Shaping a minibinder against a Zitchvirus protein

The target is a helix-turn-helix DNA binding domain protein from Zitchvirus.

Target sequence: MPACTSCGEKIIFATTANGKQMPVDELPNMTKGNQRLVRLDDGLWGAESLGAVAAQQARDAGELLYLSHFATCPRGPAHRRR

Starting minibinder: NMSVSDAYNLFERRVEDTVSTIKRLGASDSEKDAARKILASILEKMGFDFPEGDFDDMFNEMVQ

Predicted complex (target, then binder):
Amino acid sequence: MPACTSCGEKIIFATTANGKQMPVDELPNMTKGNQRLVRLDDGLWGAESLGAVAAQQARDAGELLYLSHFATCPRGPAHRRR
Amino acid sequence: NMSVSDAYNLFERRVEDTVSTIKRLGASDSEKDAARKILASILEKMGFDFPEGDFDDMFNEMVQ
Repeated sequence: MPACTSCGEKIIFATTANGKQMPVDELPNMTKGNQRLVRLDDGLWGAESLGAVAAQQARDAGELLYLSHFATCPRGPAHRRR
Repeated sequence: NMSVSDAYNLFERRVEDTVSTIKRLGASDSEKDAARKILASILEKMGFDFPEGDFDDMFNEMVQ
């Protein structure tokens, strides 16, 4: 499992609709998560970004959603990382 | 031959070095903004994608 060397968080690299890679935290975030991870035909991960309303509805229904690593890294920039 | 994980971690080191320099030199808001745009451009050219605003928010928090 790849990891961010700055903060030690494990990362999933998921393919976006643009065909590029997004670093996504391996742990779901059920408060703010807005990325749906899906298993692609090649066995790799894809990421679908949900709008705020759709993301809240999905989380309320029990779907695990995720955050990009860029959304989580600043939570403790001076002293702590997530 | 560089893995996507290796490329990402090199970029993260560049960001951390840039933030460290900004804090040490006391860069102005406009200088912080210019650095952020340059780093965002590099991230895109390396083949990474990010939700709109996520990198910007992370960078702005780091340089506070």

All structures and effects here come from comparing computed predictions, and none is measured.

The first trial applies Asp54Met and Met58Tyr to the binder's third helix, and the pair is predicted to be detrimental to binding. One substitution removes a negative charge and the other adds an aromatic ring. Neither the start nor this variant can be placed reliably on the target, so contacts cannot explain the result. The start remains the running best.

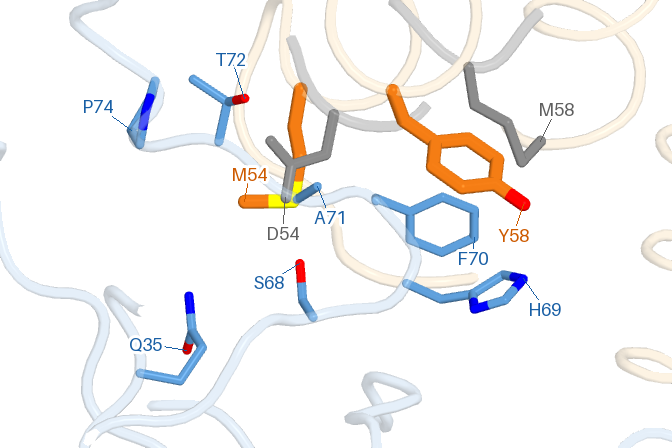
Asp54Met and Met58Tyr are shown with target Ser68, His69, Phe70 and Ala71, with old side chains gray, new ones orange and target residues blue. Dashes in these pictures mark polar contacts in a single prediction; the text goes by what most predictions agree on, which may be fewer bonds.

Checked in silico, Tyr8Phe in the first helix with Gly53Glu in a loop looks like a wash. Phe8 settles against the target's Cys4, Ile11, Phe13, Pro23, His69 and Phe70, a mostly nonpolar patch, while Glu53 finds no lasting partner. Those plausible ring contacts bring no overall gain, and neither substitution is kept.

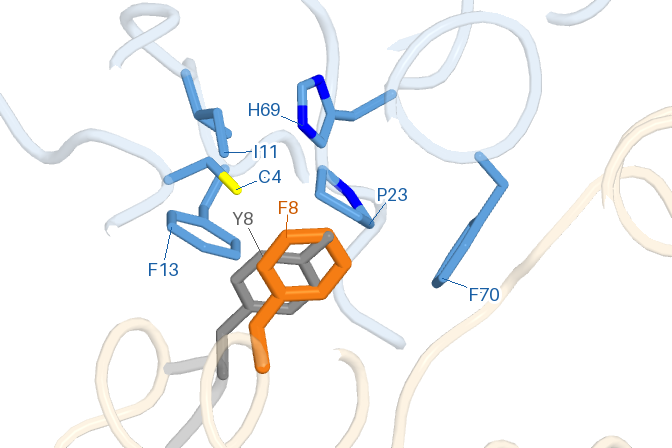
Tyr8Phe is shown with target Cys4, Ile11, Phe13, Pro23, His69 and Phe70.

It would seem that Glu12Asn and Asp49Glu together leave predicted affinity higher. The binder now has a defined placement. Its loop residue Glu49 hydrogen bonds to target Thr16 and Asn18, lies against Lys20 and pairs backbone to backbone with Gln21. Asn12, in the first helix, only grazes target Cys4, Ser6 and Phe70. Glutamate's extra reach may help, though the two effects cannot be separated. Both substitutions enter the running best.

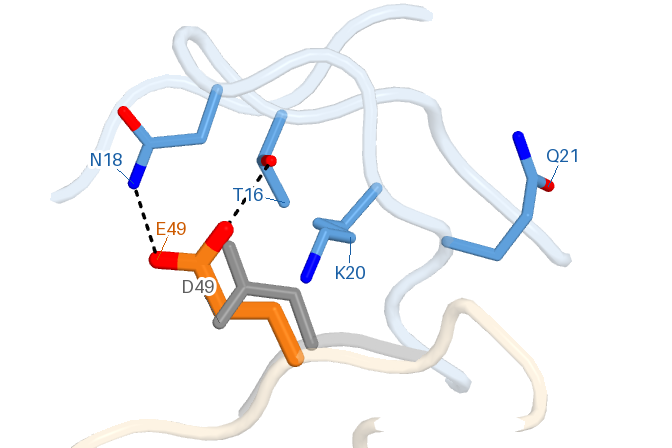
Asp49Glu is shown with target Thr16, Asn18, Lys20 and Gln21.

Applied to this new binder, Asp54Asn and Glu61Lys in the third helix are predicted to be very detrimental. Beforehand, Asp54 hydrogen bonds to target Ser68 and rests on Phe70 and Ala71, while Glu61 touches target His79. Afterward the binder has no dependable placement. Making this helix more positive may be the trouble, and the pair is dropped.

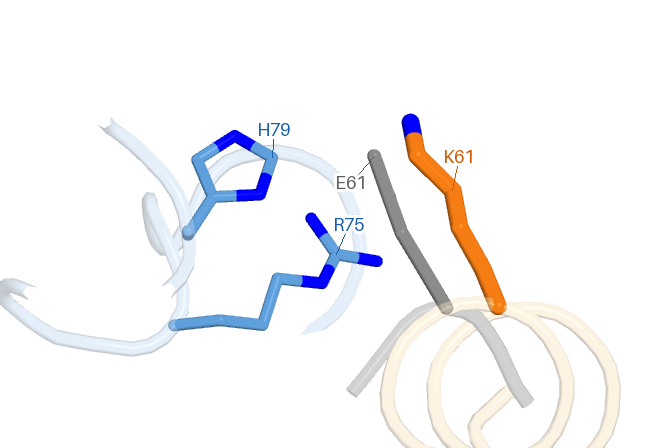
Glu61Lys is laid onto the earlier design's pose, with target Arg75 and His79.

In silico, Asn9Glu with Glu49Asp looks like a downgrade. In the running best, Asn9 of the first helix hydrogen bonds to the backbone of target Ala3 and Thr5, and to the Thr5 side chain. Charged glutamate cannot donate hydrogen bonds as an amide does, and aspartate shortens the reach of position 49. Either could matter, but the variant's placement is too uncertain to tell.

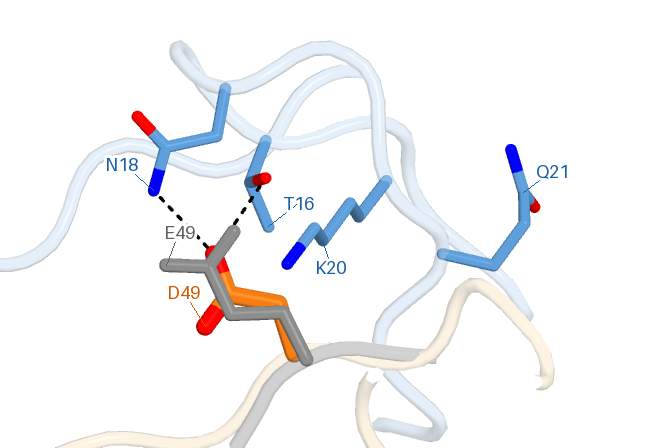
Glu49Asp is shown with target Thr16, Asn18, Lys20 and Gln21.

Val4Lys and Asp54Tyr appear to leave modelled affinity far lower. Val4, in the first helix, sits against target Phe13 and Gln21, where a long charged side chain may fit poorly. Tyrosine puts a bulky ring in place of the small acid that bonds to target Ser68. With both changes, the binder no longer docks convincingly.

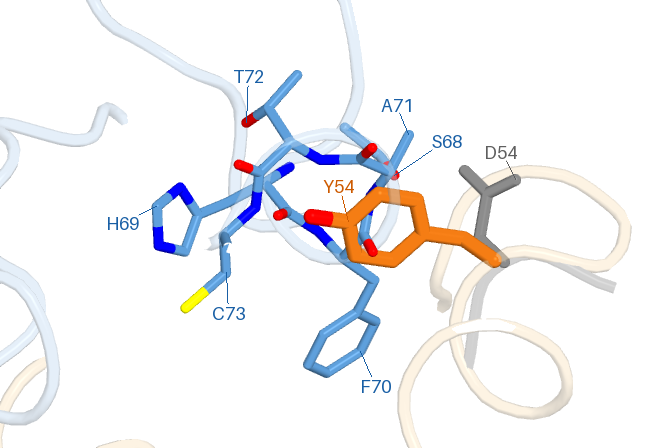
Asp54Tyr is laid onto the earlier design's pose, with target Ser68 through Cys73.

On its own, Glu49Leu is predicted to be highly detrimental to binding. Leucine's side chain cannot make the hydrogen bonds that glutamate offers target Thr16 and Asn18, and the binder loses its defined placement. Since nothing else changes, this is good evidence that the loop position calls for a polar tip.

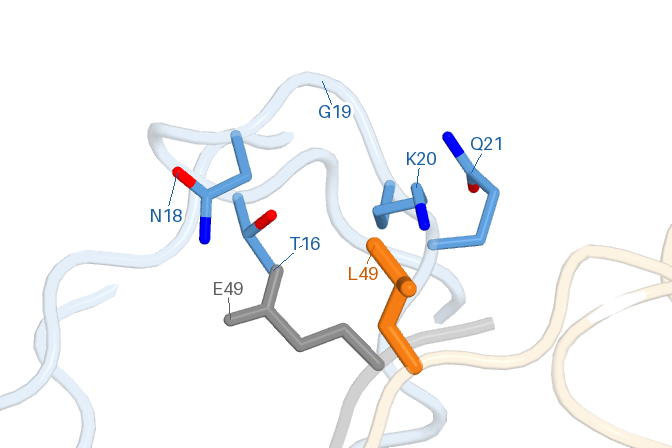
Glu49Leu is laid onto the earlier design's pose, with target Thr16, Asn18, Lys20 and Gln21.

Checked computationally, Phe55Gln looks like a major downgrade. Phe55 extends from the third helix to lean on target Phe70, and with glutamine there, no reliable complex emerges. A flexible polar amide is probably a poor replacement for the contact between aromatic rings, and Phe55 stays.

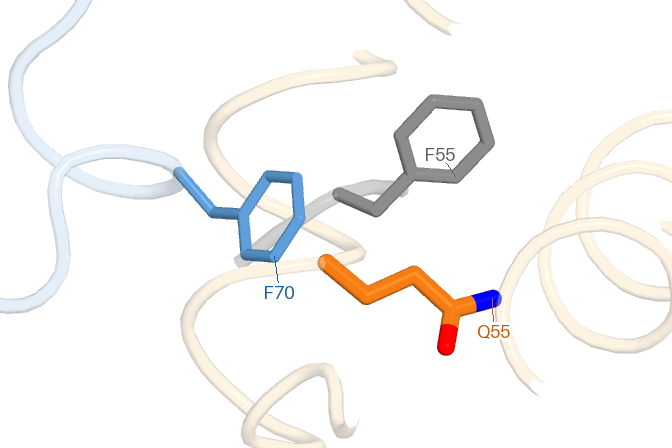
Phe55Gln is shown with target Phe70.

It would seem that Tyr8Phe with Glu44Asp leaves predicted affinity much higher. Without its hydroxyl, the ring at position 8 keeps target Phe13, Pro23, His69 and Phe70 but lets go of Cys4 and Ile11. In the second helix, Asp44 forms a salt bridge with target Lys20, which Glu44 only brushed. Binder Asn9 also gains contact with target Cys4, and binder Phe48 with target Pro23. The salt bridge is an appealing explanation, but neither substitution is tested alone. Both are carried forward.

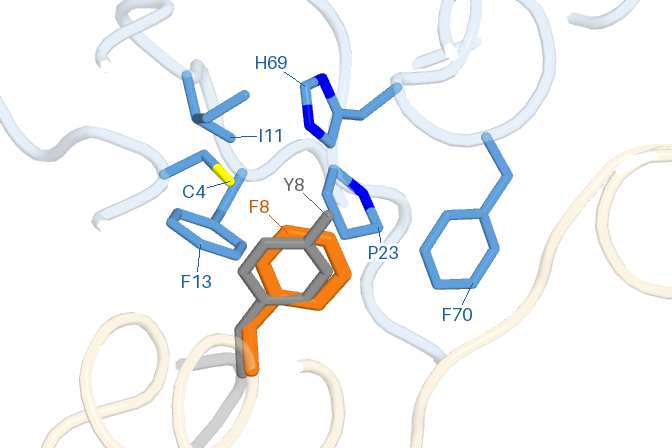
Tyr8Phe is shown among target Cys4, Ile11, Phe13, Pro23, His69 and Phe70.

Applied to that design, Phe8Trp and Met62Thr are predicted to harm binding badly. The larger ring retains target Phe13, Pro23 and Phe70 but loses His69. Thr62, in the third helix, still touches target Arg75 and adds a backbone hydrogen bond to it. Elsewhere, binder Asn9 loses target Ala3 and Cys4, and binder Asp54 loses target Ala71. Tryptophan may be nudging the interface apart, though Thr62 could share the blame.

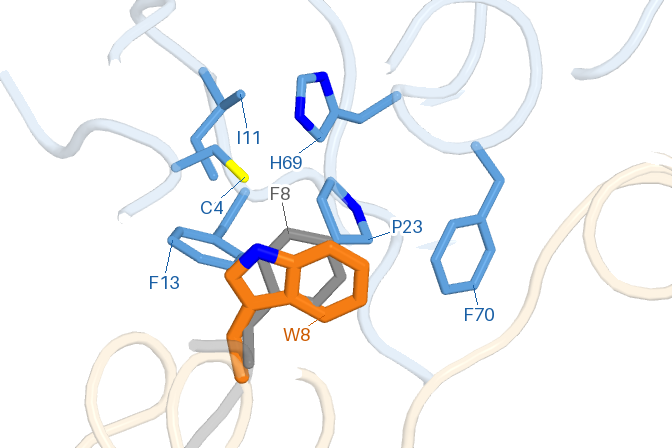
Phe8Trp is shown with target Phe13, Pro23, His69 and Phe70.

Tested in silico, Asn12Met looks like a step down. Asparagine only skims target Cys4, Ser6 and Phe70, whereas methionine rests firmly on Cys4 and Ser6. Binder Phe8, Glu16 and Glu61 also pick up target Cys4, Ser6 and Arg75, respectively. These added contacts do not explain the loss, and Asn12 stays.

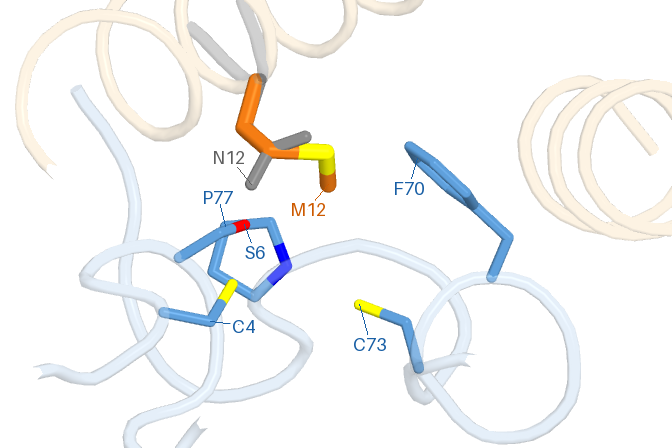
Asn12Met is shown with target Cys4, Ser6, Phe70, Cys73 and Pro77.

Phe50Ala seems to leave computed affinity higher. The loop's phenylalanine touches target Pro23, Ser68 and Phe70, while alanine keeps only Phe70. Binder Phe11 loses target Phe70 and binder Phe48 loses target Pro23, but Asp44 gains a backbone hydrogen bond to target Lys20. Removing the ring may relieve crowding and let the neighboring segment settle. Ala50 joins the running best.

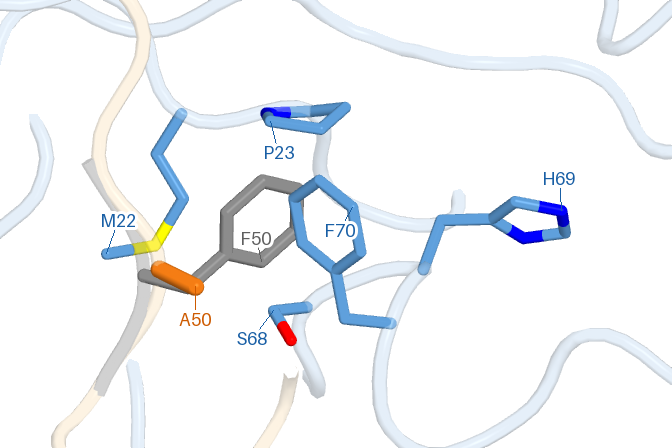
Phe50Ala is shown with target Met22, Pro23, Ser68, His69 and Phe70.

Together, Ser5Phe and Phe48Val are predicted to be strongly detrimental to binding. In the first helix, Ser5 touches target Phe13, and the new ring spreads onto Pro2, Ala3 and Ile11 too. Loop position 48 trades target Phe13 and Gln21 for Pro23 and Phe70. Binder Phe8 gains target Ile11, but Asn9 loses its hold on target Ala3 and Cys4, and Asp44 its backbone bond to target Lys20. The added nonpolar contact apparently fails to repay what is displaced.

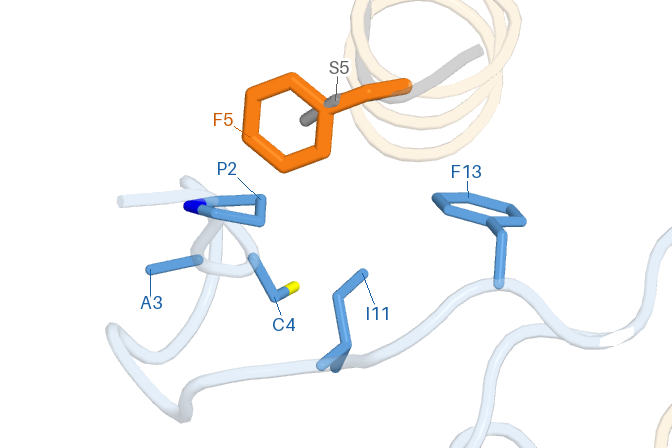
Ser5Phe is shown with target Pro2, Ala3, Cys4, Ile11 and Phe13.

Checked in silico, Asp44Thr with Asp54Pro looks like a severe downgrade. Threonine lacks the charge for the salt bridge to target Lys20. Proline cannot reproduce the side chain hydrogen bond to target Ser68 and may distort the third helix. The variant has no trustworthy placement, and either change could be responsible.

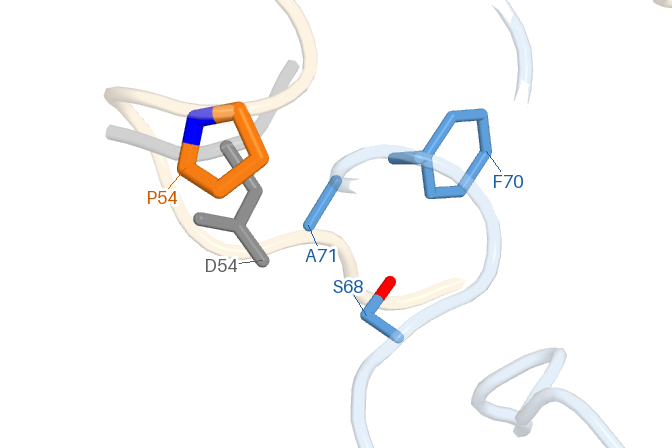
Asp54Pro is shown with target Ser68, Phe70 and Ala71.

It would seem that Glu49Gln and Met62Trp leave predicted affinity lower. Gln49 preserves the hydrogen bonds to target Thr16, Asn18 and Gln21, though it sits less snugly against Asn18. Trp62 extends from target Arg75 onto Cys73, Pro74 and Gly76, bonding to the Pro74 backbone, and binder Phe8 gains target Ile11. Losing a negative charge near target Lys20 may outweigh these additions, but the tryptophan could carry its own cost.

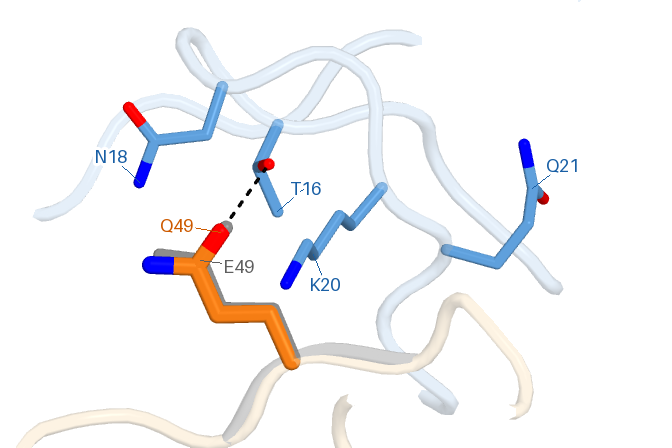
Glu49Gln is shown with target Thr16, Asn18, Lys20 and Gln21.

Applied alone, Asn9Tyr is predicted to weaken binding. Tyrosine still rests on target Thr5 but gives up the hydrogen bonds to Ala3 and Thr5 and the contact with Cys4. Binder Ser5 comes away from target Phe13, while Phe8 picks up target Ile11. A compact amide seems better suited than a large ring to this stretch of target backbone.

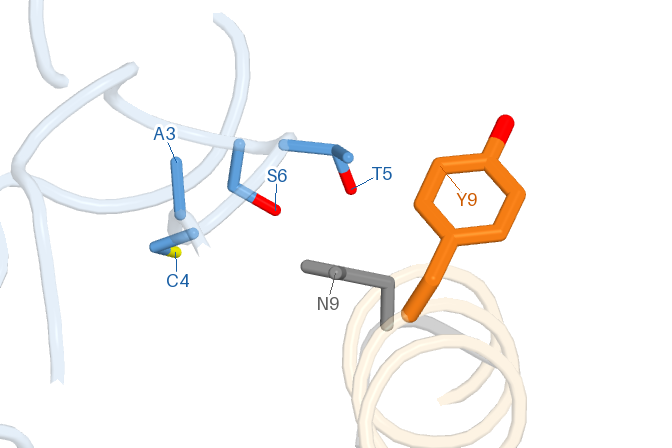
Asn9Tyr is shown with target Ala3, Cys4, Thr5 and Ser6.

By computation, Glu49Asn looks like a large downgrade. Asparagine keeps the hydrogen bonds to target Thr16, Asn18 and Gln21 and still lies against Lys20, but no longer nestles against Thr16 and Asn18. Binder Asp44 also loses its backbone bond to target Lys20. Polarity alone thus appears insufficient at position 49, where length, charge or both probably count too.

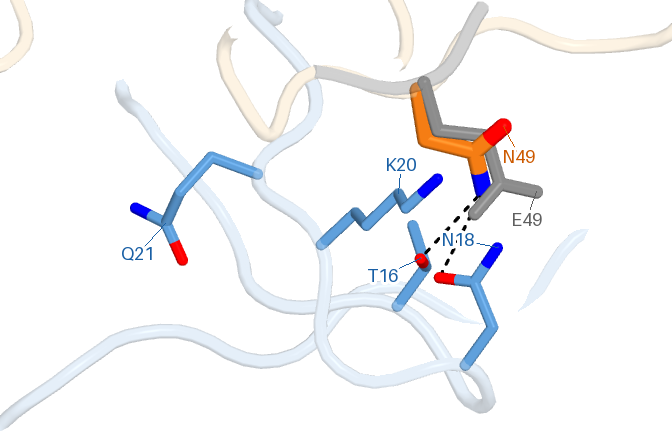
Glu49Asn is shown with target Thr16, Asn18, Lys20 and Gln21.

Leu43Ala with Glu49Asp appears to leave expected affinity far lower. Leu43 reaches target Phe70 from the second helix, and alanine falls short. Asp49 retains the charge and hydrogen bonds but fits less closely against target Asn18. Binder Asp44 loses its backbone bond to target Lys20, and Asp54 slips off target Phe70 and Ala71, although binder Phe11 regains Phe70. This fits a need for length at position 49, but the missing leucine could matter as much.

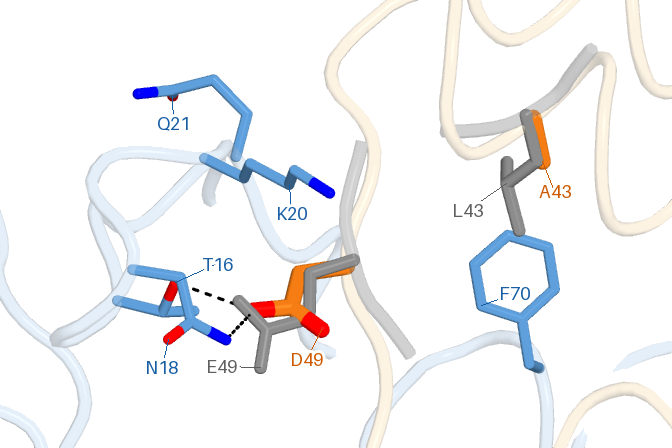
Glu49Asp and Leu43Ala are shown with target Thr16, Asn18, Lys20, Gln21 and Phe70.

Applied to the running best, Met62Asp is predicted to be very detrimental to binding. Methionine lies along target Arg75, whereas aspartate touches Arg80 and forms a salt bridge with neither. Binder Asn9 loses target Cys4, Asp44 loses its backbone bond to target Lys20, Glu49 trades close contact with target Asn18 for Met22, and binder Pro51 gains target Phe70. Such scattered changes suggest that the whole binder shifts, and Met62 is retained.

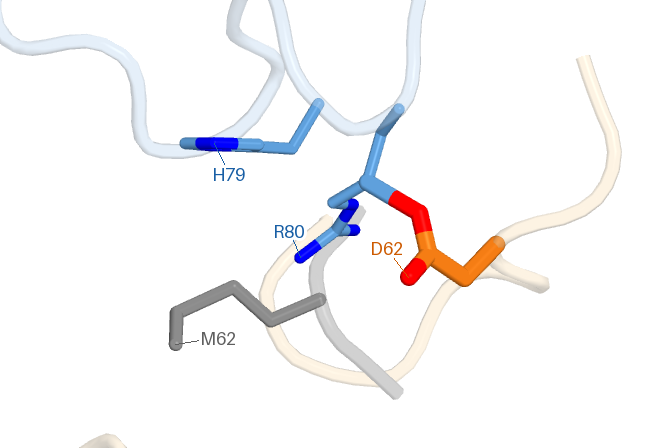
Met62Asp is shown with target His79 and Arg80, with the old binder laid onto the new pose.

The best design overall carries Tyr8Phe, Glu12Asn, Glu44Asp, Asp49Glu and Phe50Ala. It is predicted to bind far better than the start, with a confidently modelled interface.

Its sequence: NMSVSDAFNLFNRRVEDTVSTIKRLGASDSEKDAARKILASILDKMGFEAPEGDFDDMFNEMVQ

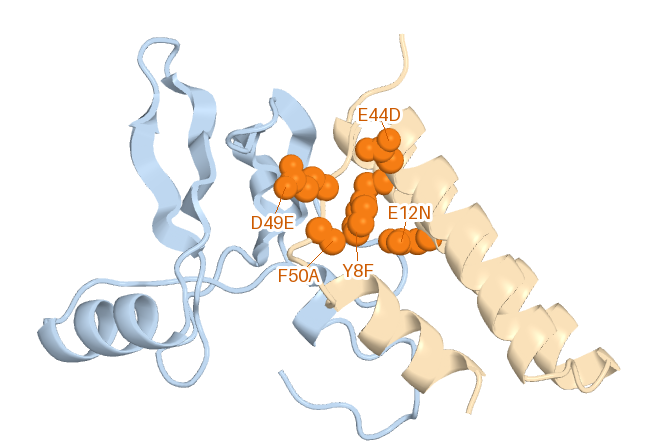
The whole final complex has the target in pale blue, the binder in pale orange and the side chains that differ from the start as orange spheres.

The predictions favor a binder that covers the target's nonpolar patch around Phe13, Pro23 and Phe70. Binder Phe8 spans that patch, Val4, Ser5 and Phe48 meet target Phe13, and binder Leu43, Ala50, Phe55 and Met58 gather around target Phe70. Size matters here: phenylalanine is preferred to glutamine at position 55, yet alanine beats phenylalanine at position 50.

Around this core, they favor closely fitted polar side chains. The best supported are a long, acidic glutamate at position 49 for target Thr16 and Asn18, and a small amide at position 9 for the backbone of target Ala3 and Thr5. Asp44 facing target Lys20 and Asp54 facing target Ser68 also belong to the favored pattern, though their evidence comes from paired substitutions. Binder Asn12 and Met62 both meet target Arg75 in the final model.

The predictions argue against shortening or neutralizing Glu49, replacing Asp54, or putting aspartate at position 62 simply because arginines are nearby. They also give no support to bulk for its own sake: variants with larger side chains at positions 5, 12 or 62 touch more of the target and still fare worse.